Engineer: The target is ribonuclease P protein component 1 from Methanococcus aeolicus.

Target sequence: MITPYNILRHELIGLDVEITQSTNKSLVGLKGKIVYETRNTINIERFDNSKEVMIPKDIAVFKFKLNEEYIEVIGELLMGRPEDRLKRKIKNIYPY

Starting binder: QNFLFLAIHELGKPEGKPSDAFVKAIAAGAKEYSKKLIRFAINMLERHKKNYSKKQKKYANLLINELKKIIQ

Analyst: All structures and binding outcomes here are computed predictions, not measurements.

Engineer: I need a binder at least as good as the starting design, our reference. Does L37→V clear that bar?

Analyst: Yes, it is predicted to surpass it slightly. In the binder's third helix, L37 rests against target I74, E76 and L77. Valine keeps I74 and E76 but lets go of L77, so a shorter side chain may fit more comfortably. This variant becomes the reference.

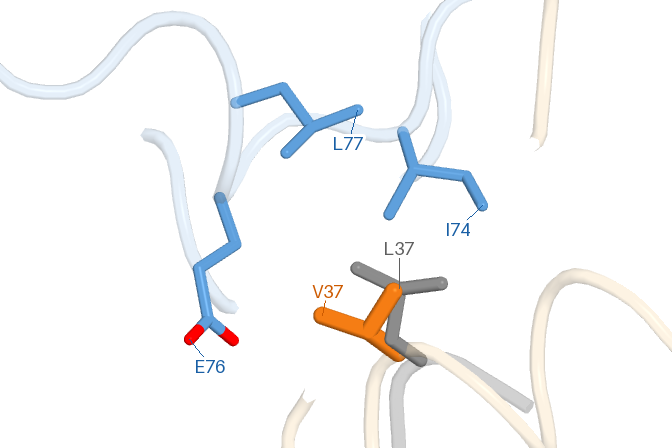
L37→V beside target I74, E76 and L77, with the old side chain gray, the new one orange and target residues blue. Dashes in these pictures mark polar contacts in a single prediction; only those that persist from model to model count as bonds in the text.

Engineer: Should I prioritize N2→D when choosing binders to make?

Analyst: No, predicted binding falls slightly. The binder's loop residue N2 grazes target I90, N92 and I93, whereas aspartate settles against target L8. Binder K13 also loses its hydrogen bond to target Y5, but no single contact clearly explains the dip.

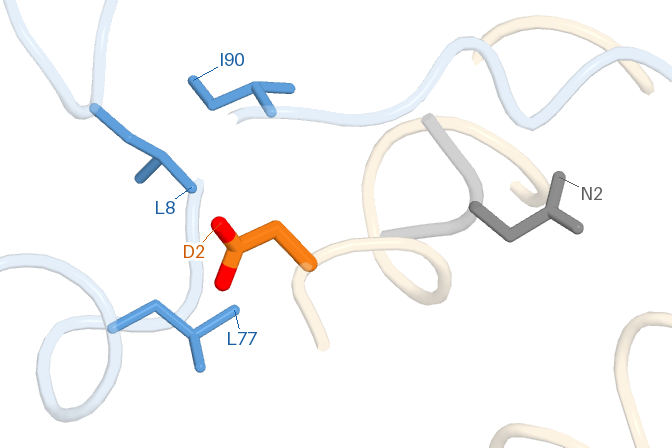
N2→D near target L8, L77 and I90, with the old binder laid onto the new pose.

Engineer: Does the V37→Y variant lose affinity?

Analyst: Yes, it loses predicted affinity. Tyrosine keeps valine's contacts and reaches target L77 again, as leucine does, while binder F5 loses target I7. Bulk here may disturb the surrounding fit, and valine stays.

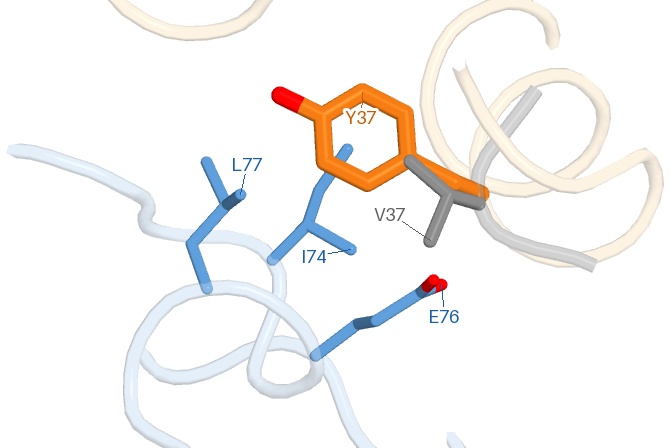
V37→Y beside target I74, E76 and L77.

Engineer: Might A41→F bind more poorly?

Analyst: Yes, far poorer binding is expected. A41, in the binder's third helix, only brushes target I74. With phenylalanine, no reliable bound arrangement emerges, possibly because the ring has no room.

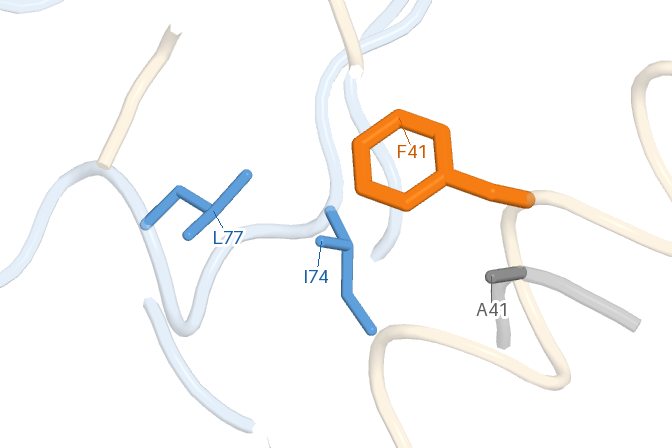
A41→F near target I74 and L77.

Engineer: Does F40→N hold the target more firmly than the reference does?

Analyst: No, slightly less firmly in the prediction. From the third helix, binder F40 lies against target Q21, I59, V61 and I74. Asparagine keeps the backbone hydrogen bond to Q21 and adds a side-chain one, but retains packing only with V61 and I74. The polar gain seems not quite to replace the ring's coverage.

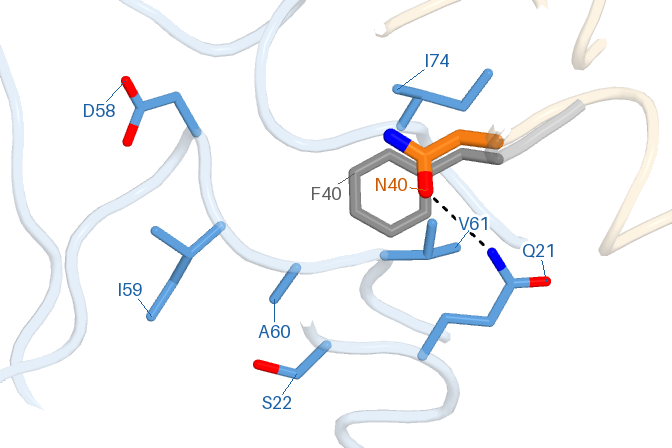
F40→N among target Q21, I59, V61 and I74.

Engineer: Is H9→R at least as good as the reference?

Analyst: No, its predicted binding falls short. H9, in the binder's first helix, touches target P4 and I71 and hydrogen-bonds to target E69. Arginine keeps that packing and forms a salt bridge with E69. A compact ring may suit this spot better than a long, flexible chain, even one with a complementary charge.

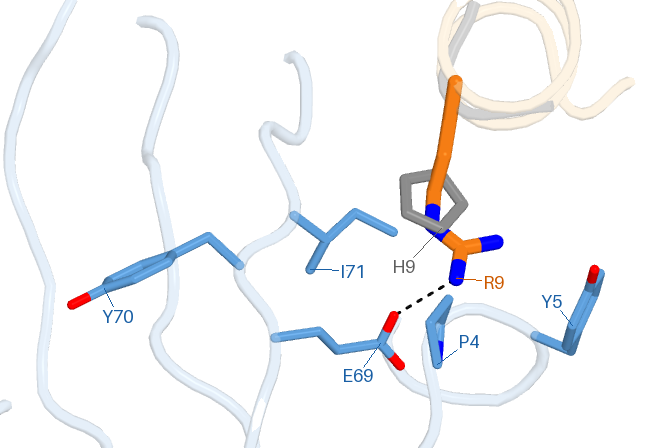
H9→R beside target P4, E69 and I71.

Engineer: Does K13→Y deserve priority?

Analyst: No, computed binding falls sharply. This binder loop position trades its hydrogen bond with target Y5 for packing against it. Binder L6 also loses target P4, and binder H9 its bond to target E69, suggesting that the ring unsettles the neighboring helix's fit.

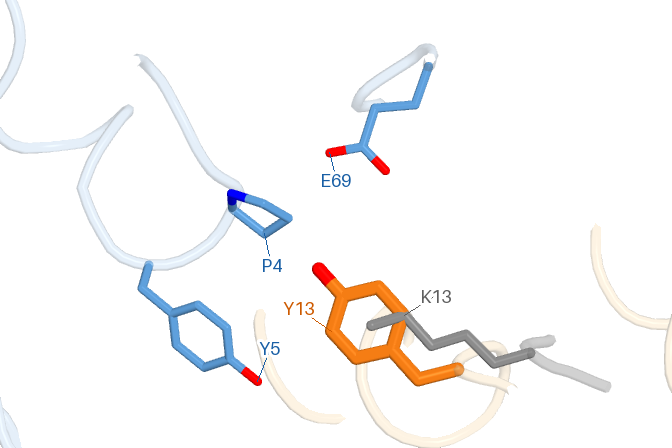
K13→Y near target P4, Y5 and E69.

Engineer: Does I26→F cost affinity?

Analyst: No, predicted affinity is about the same. In the binder's second helix, isoleucine touches target Y94, while phenylalanine touches target I93 instead. That looks like an even exchange of hydrophobic contacts, and the reference keeps I26.

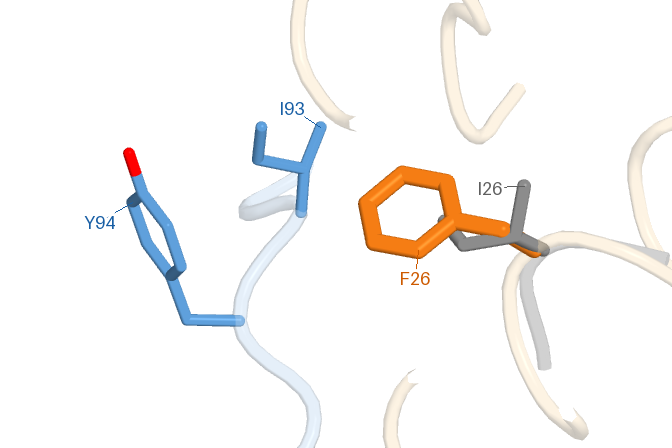
I26→F beside target I93 and Y94.

Engineer: Would you expect weaker binding from A7→W?

Analyst: No, binding is expected to be similar. A7, in the binder's first helix, scarcely reaches target Y94. Tryptophan leans on target I93, but the added contact brings no evident benefit, so alanine stays.

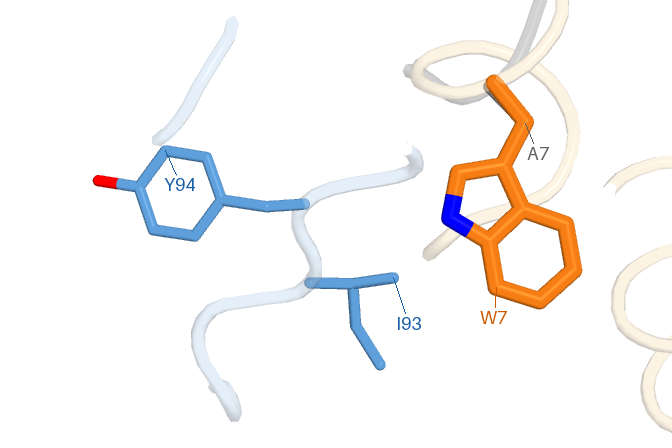
A7→W beside target I93 and Y94.

Engineer: Does H9→Y leave the target more firmly bound?

Analyst: No, about as firmly, as modelled. Tyrosine preserves histidine's contacts with target P4, I71 and E69, including the hydrogen bond, and adds packing against Y5 and E69. This fits a preference for a hydrogen-bonding ring. Binder K13 loses its bond to target Y5, so that bond alone seems dispensable. The reference keeps H9.

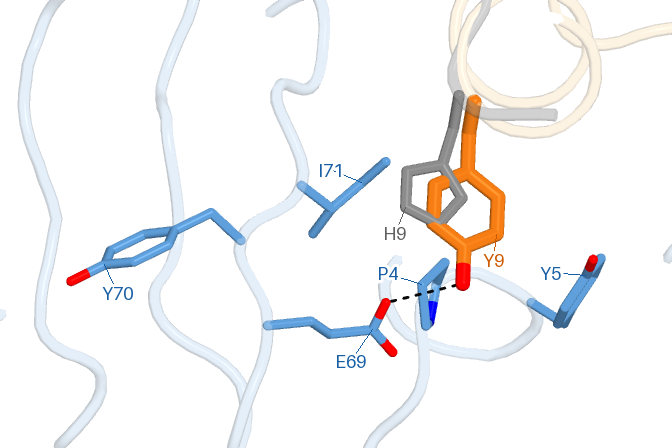
H9→Y among target P4, Y5, E69 and I71.

Engineer: Does V37→A clear the bar set by the reference?

Analyst: Yes, and its predicted binding surpasses it. Alanine gives up target I74 and touches only E76. Meanwhile, binder S34 gains a backbone hydrogen bond to target E76, binder F3 reaches target L77, and binder K36 meets target T23. Alanine leads valine, which leads leucine and tyrosine, so a small residue probably lets its neighbors settle closer. This change joins the reference.

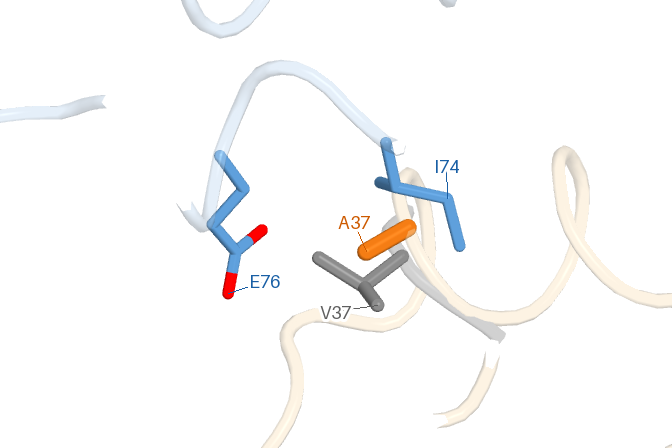
V37→A beside target I74 and E76.

Engineer: Should I put L6→W high on the list to make?

Analyst: No, predicted binding drops steeply. L6, in the binder's first helix, nestles against target P4 and Y5. Tryptophan leaves the binder without a dependable placement, perhaps because it is too large for that space.

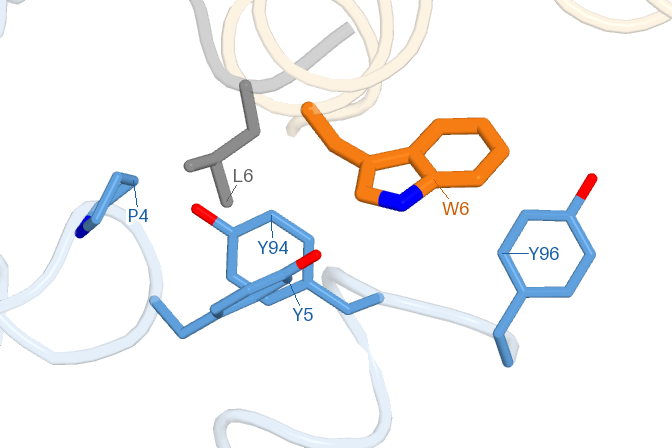
L6→W near target P4, Y5, Y94 and Y96.

Engineer: Is affinity lost with A7→M?

Analyst: Yes, a slight loss is predicted. Binder A7 has no consistent target contact in the current reference. Methionine reaches target I93, while binder F3 gains target I93 and loses L77. As with tryptophan, reaching I93 from here appears to offer no advantage.

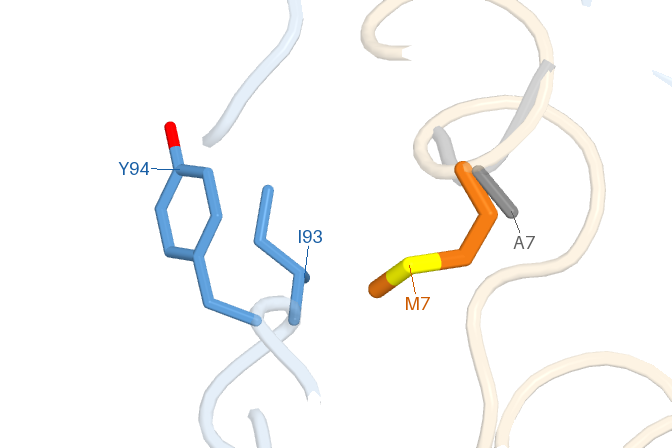
A7→M beside target I93 and Y94.

Engineer: Might E10→N weaken binding?

Analyst: No, similar binding is expected. In the binder's first helix, asparagine keeps glutamate's hydrogen bond to target Y5 and contact with target Y94, though packing against Y5 goes. The hydrogen bond may matter more than the charge. This step leaves the reference unchanged.

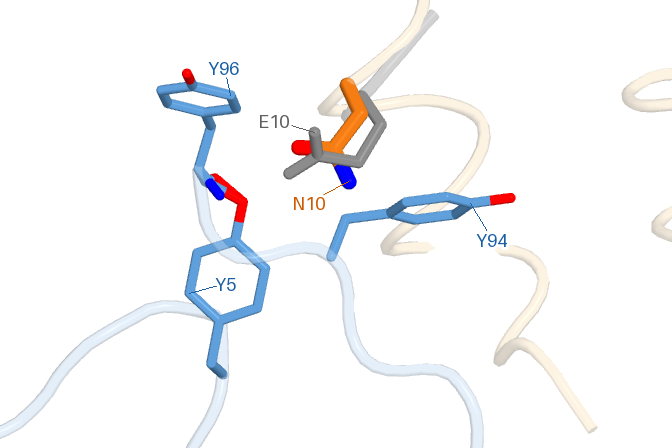
E10→N near target Y5, Y94 and Y96.

Engineer: Does M44→L give a firmer hold on the target?

Analyst: No, the modelled hold is about as firm. In the binder's third helix, leucine retains methionine's contacts with target E72 and I74 and adds V61. Losses elsewhere, including binder K36's hydrogen bond to the backbone of target D58, may offset that. M44 stays.

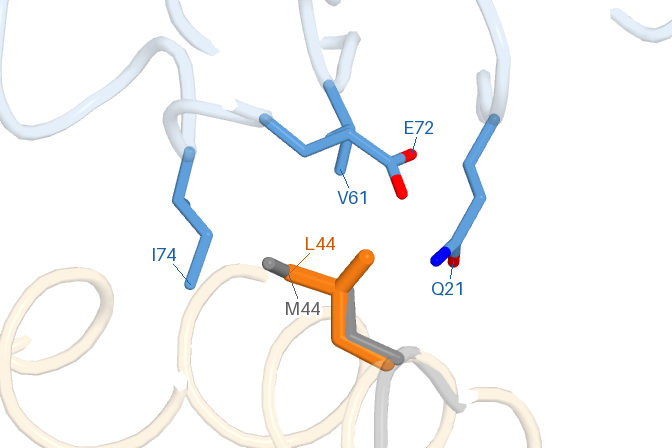
M44→L among target V61, E72 and I74.

Engineer: Does S34→N at least match the reference?

Analyst: No, it is predicted to fall far short. The binder's loop residue S34 hydrogen-bonds to target E76 through both backbone and side chain. Asparagine keeps only the side-chain bond. Its extra length plausibly holds the loop away from the target.

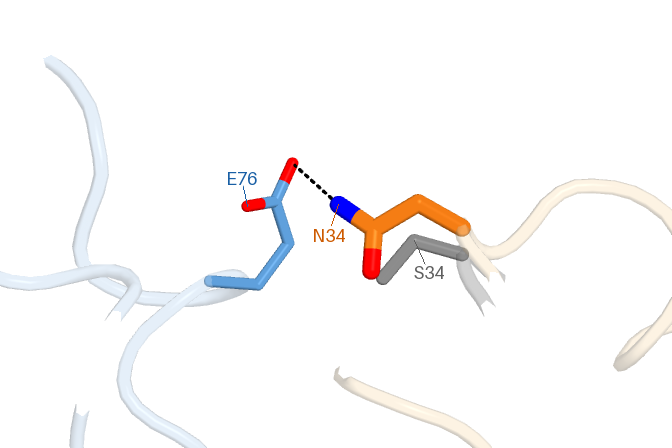
S34→N beside target E76.

Engineer: Should I prioritize H48→R?

Analyst: Yes, predicted binding rises. In the binder's third helix, histidine's hydrogen bond to target E72 becomes a salt bridge. Arginine is more reliably positive than histidine, which probably suits this acidic residue, already paired with binder R47. The change is carried into the reference.

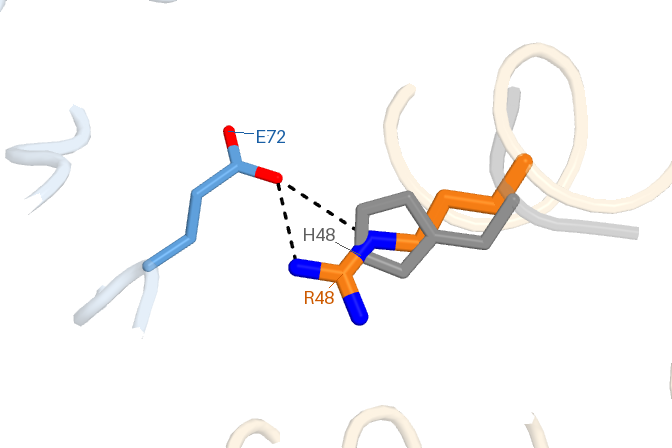
H48→R beside target E72.

Engineer: Which design is best overall?

Analyst: The one carrying L37→A/H48→R, which is predicted to bind far better than the start, with a confidently modelled interface.

Its sequence: QNFLFLAIHELGKPEGKPSDAFVKAIAAGAKEYSKKAIRFAINMLERRKKNYSKKQKKYANLLINELKKIIQ

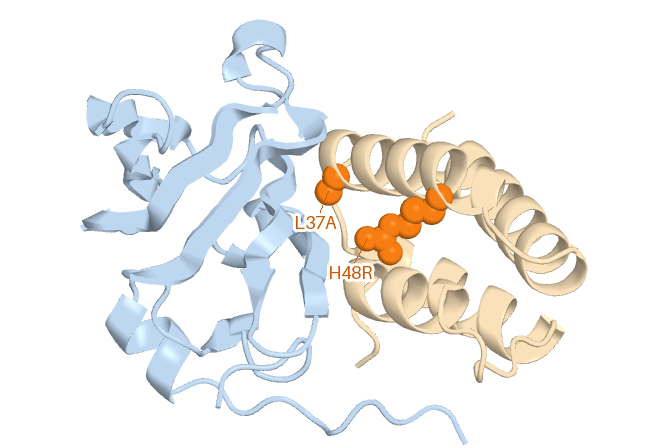
The final complex, with the target pale blue, the binder pale orange and the side chains from L37→A/H48→R as orange spheres.

Engineer: What does this target want from a binder?

Analyst: The predictions favor hydrophobic packing supported by polar anchors. Binder F3 and F5 cover a patch including target L8 and L77, although neither is varied here. Binder L6 fits against target P4 and Y5, and binder F40 spans target Q21, I59 and V61.

For the anchors, they favor a hydrogen-bonding ring at binder position 9 facing target E69, a polar residue at 10 and lysine at 13 facing target Y5, and serine at 34 with a small alanine at 37 against target E76. Positive side chains meet the other acidic sites: binder K36 at target D58, and binder R47 and R48 at target E72.

They disfavor large aromatics at binder positions 6, 13, 37 and 41, asparagine at 34 and arginine at 9. Reaching target I93 from binder position 7 or 26 brings no predicted gain. An added contact appears to help only when the surrounding fit survives it.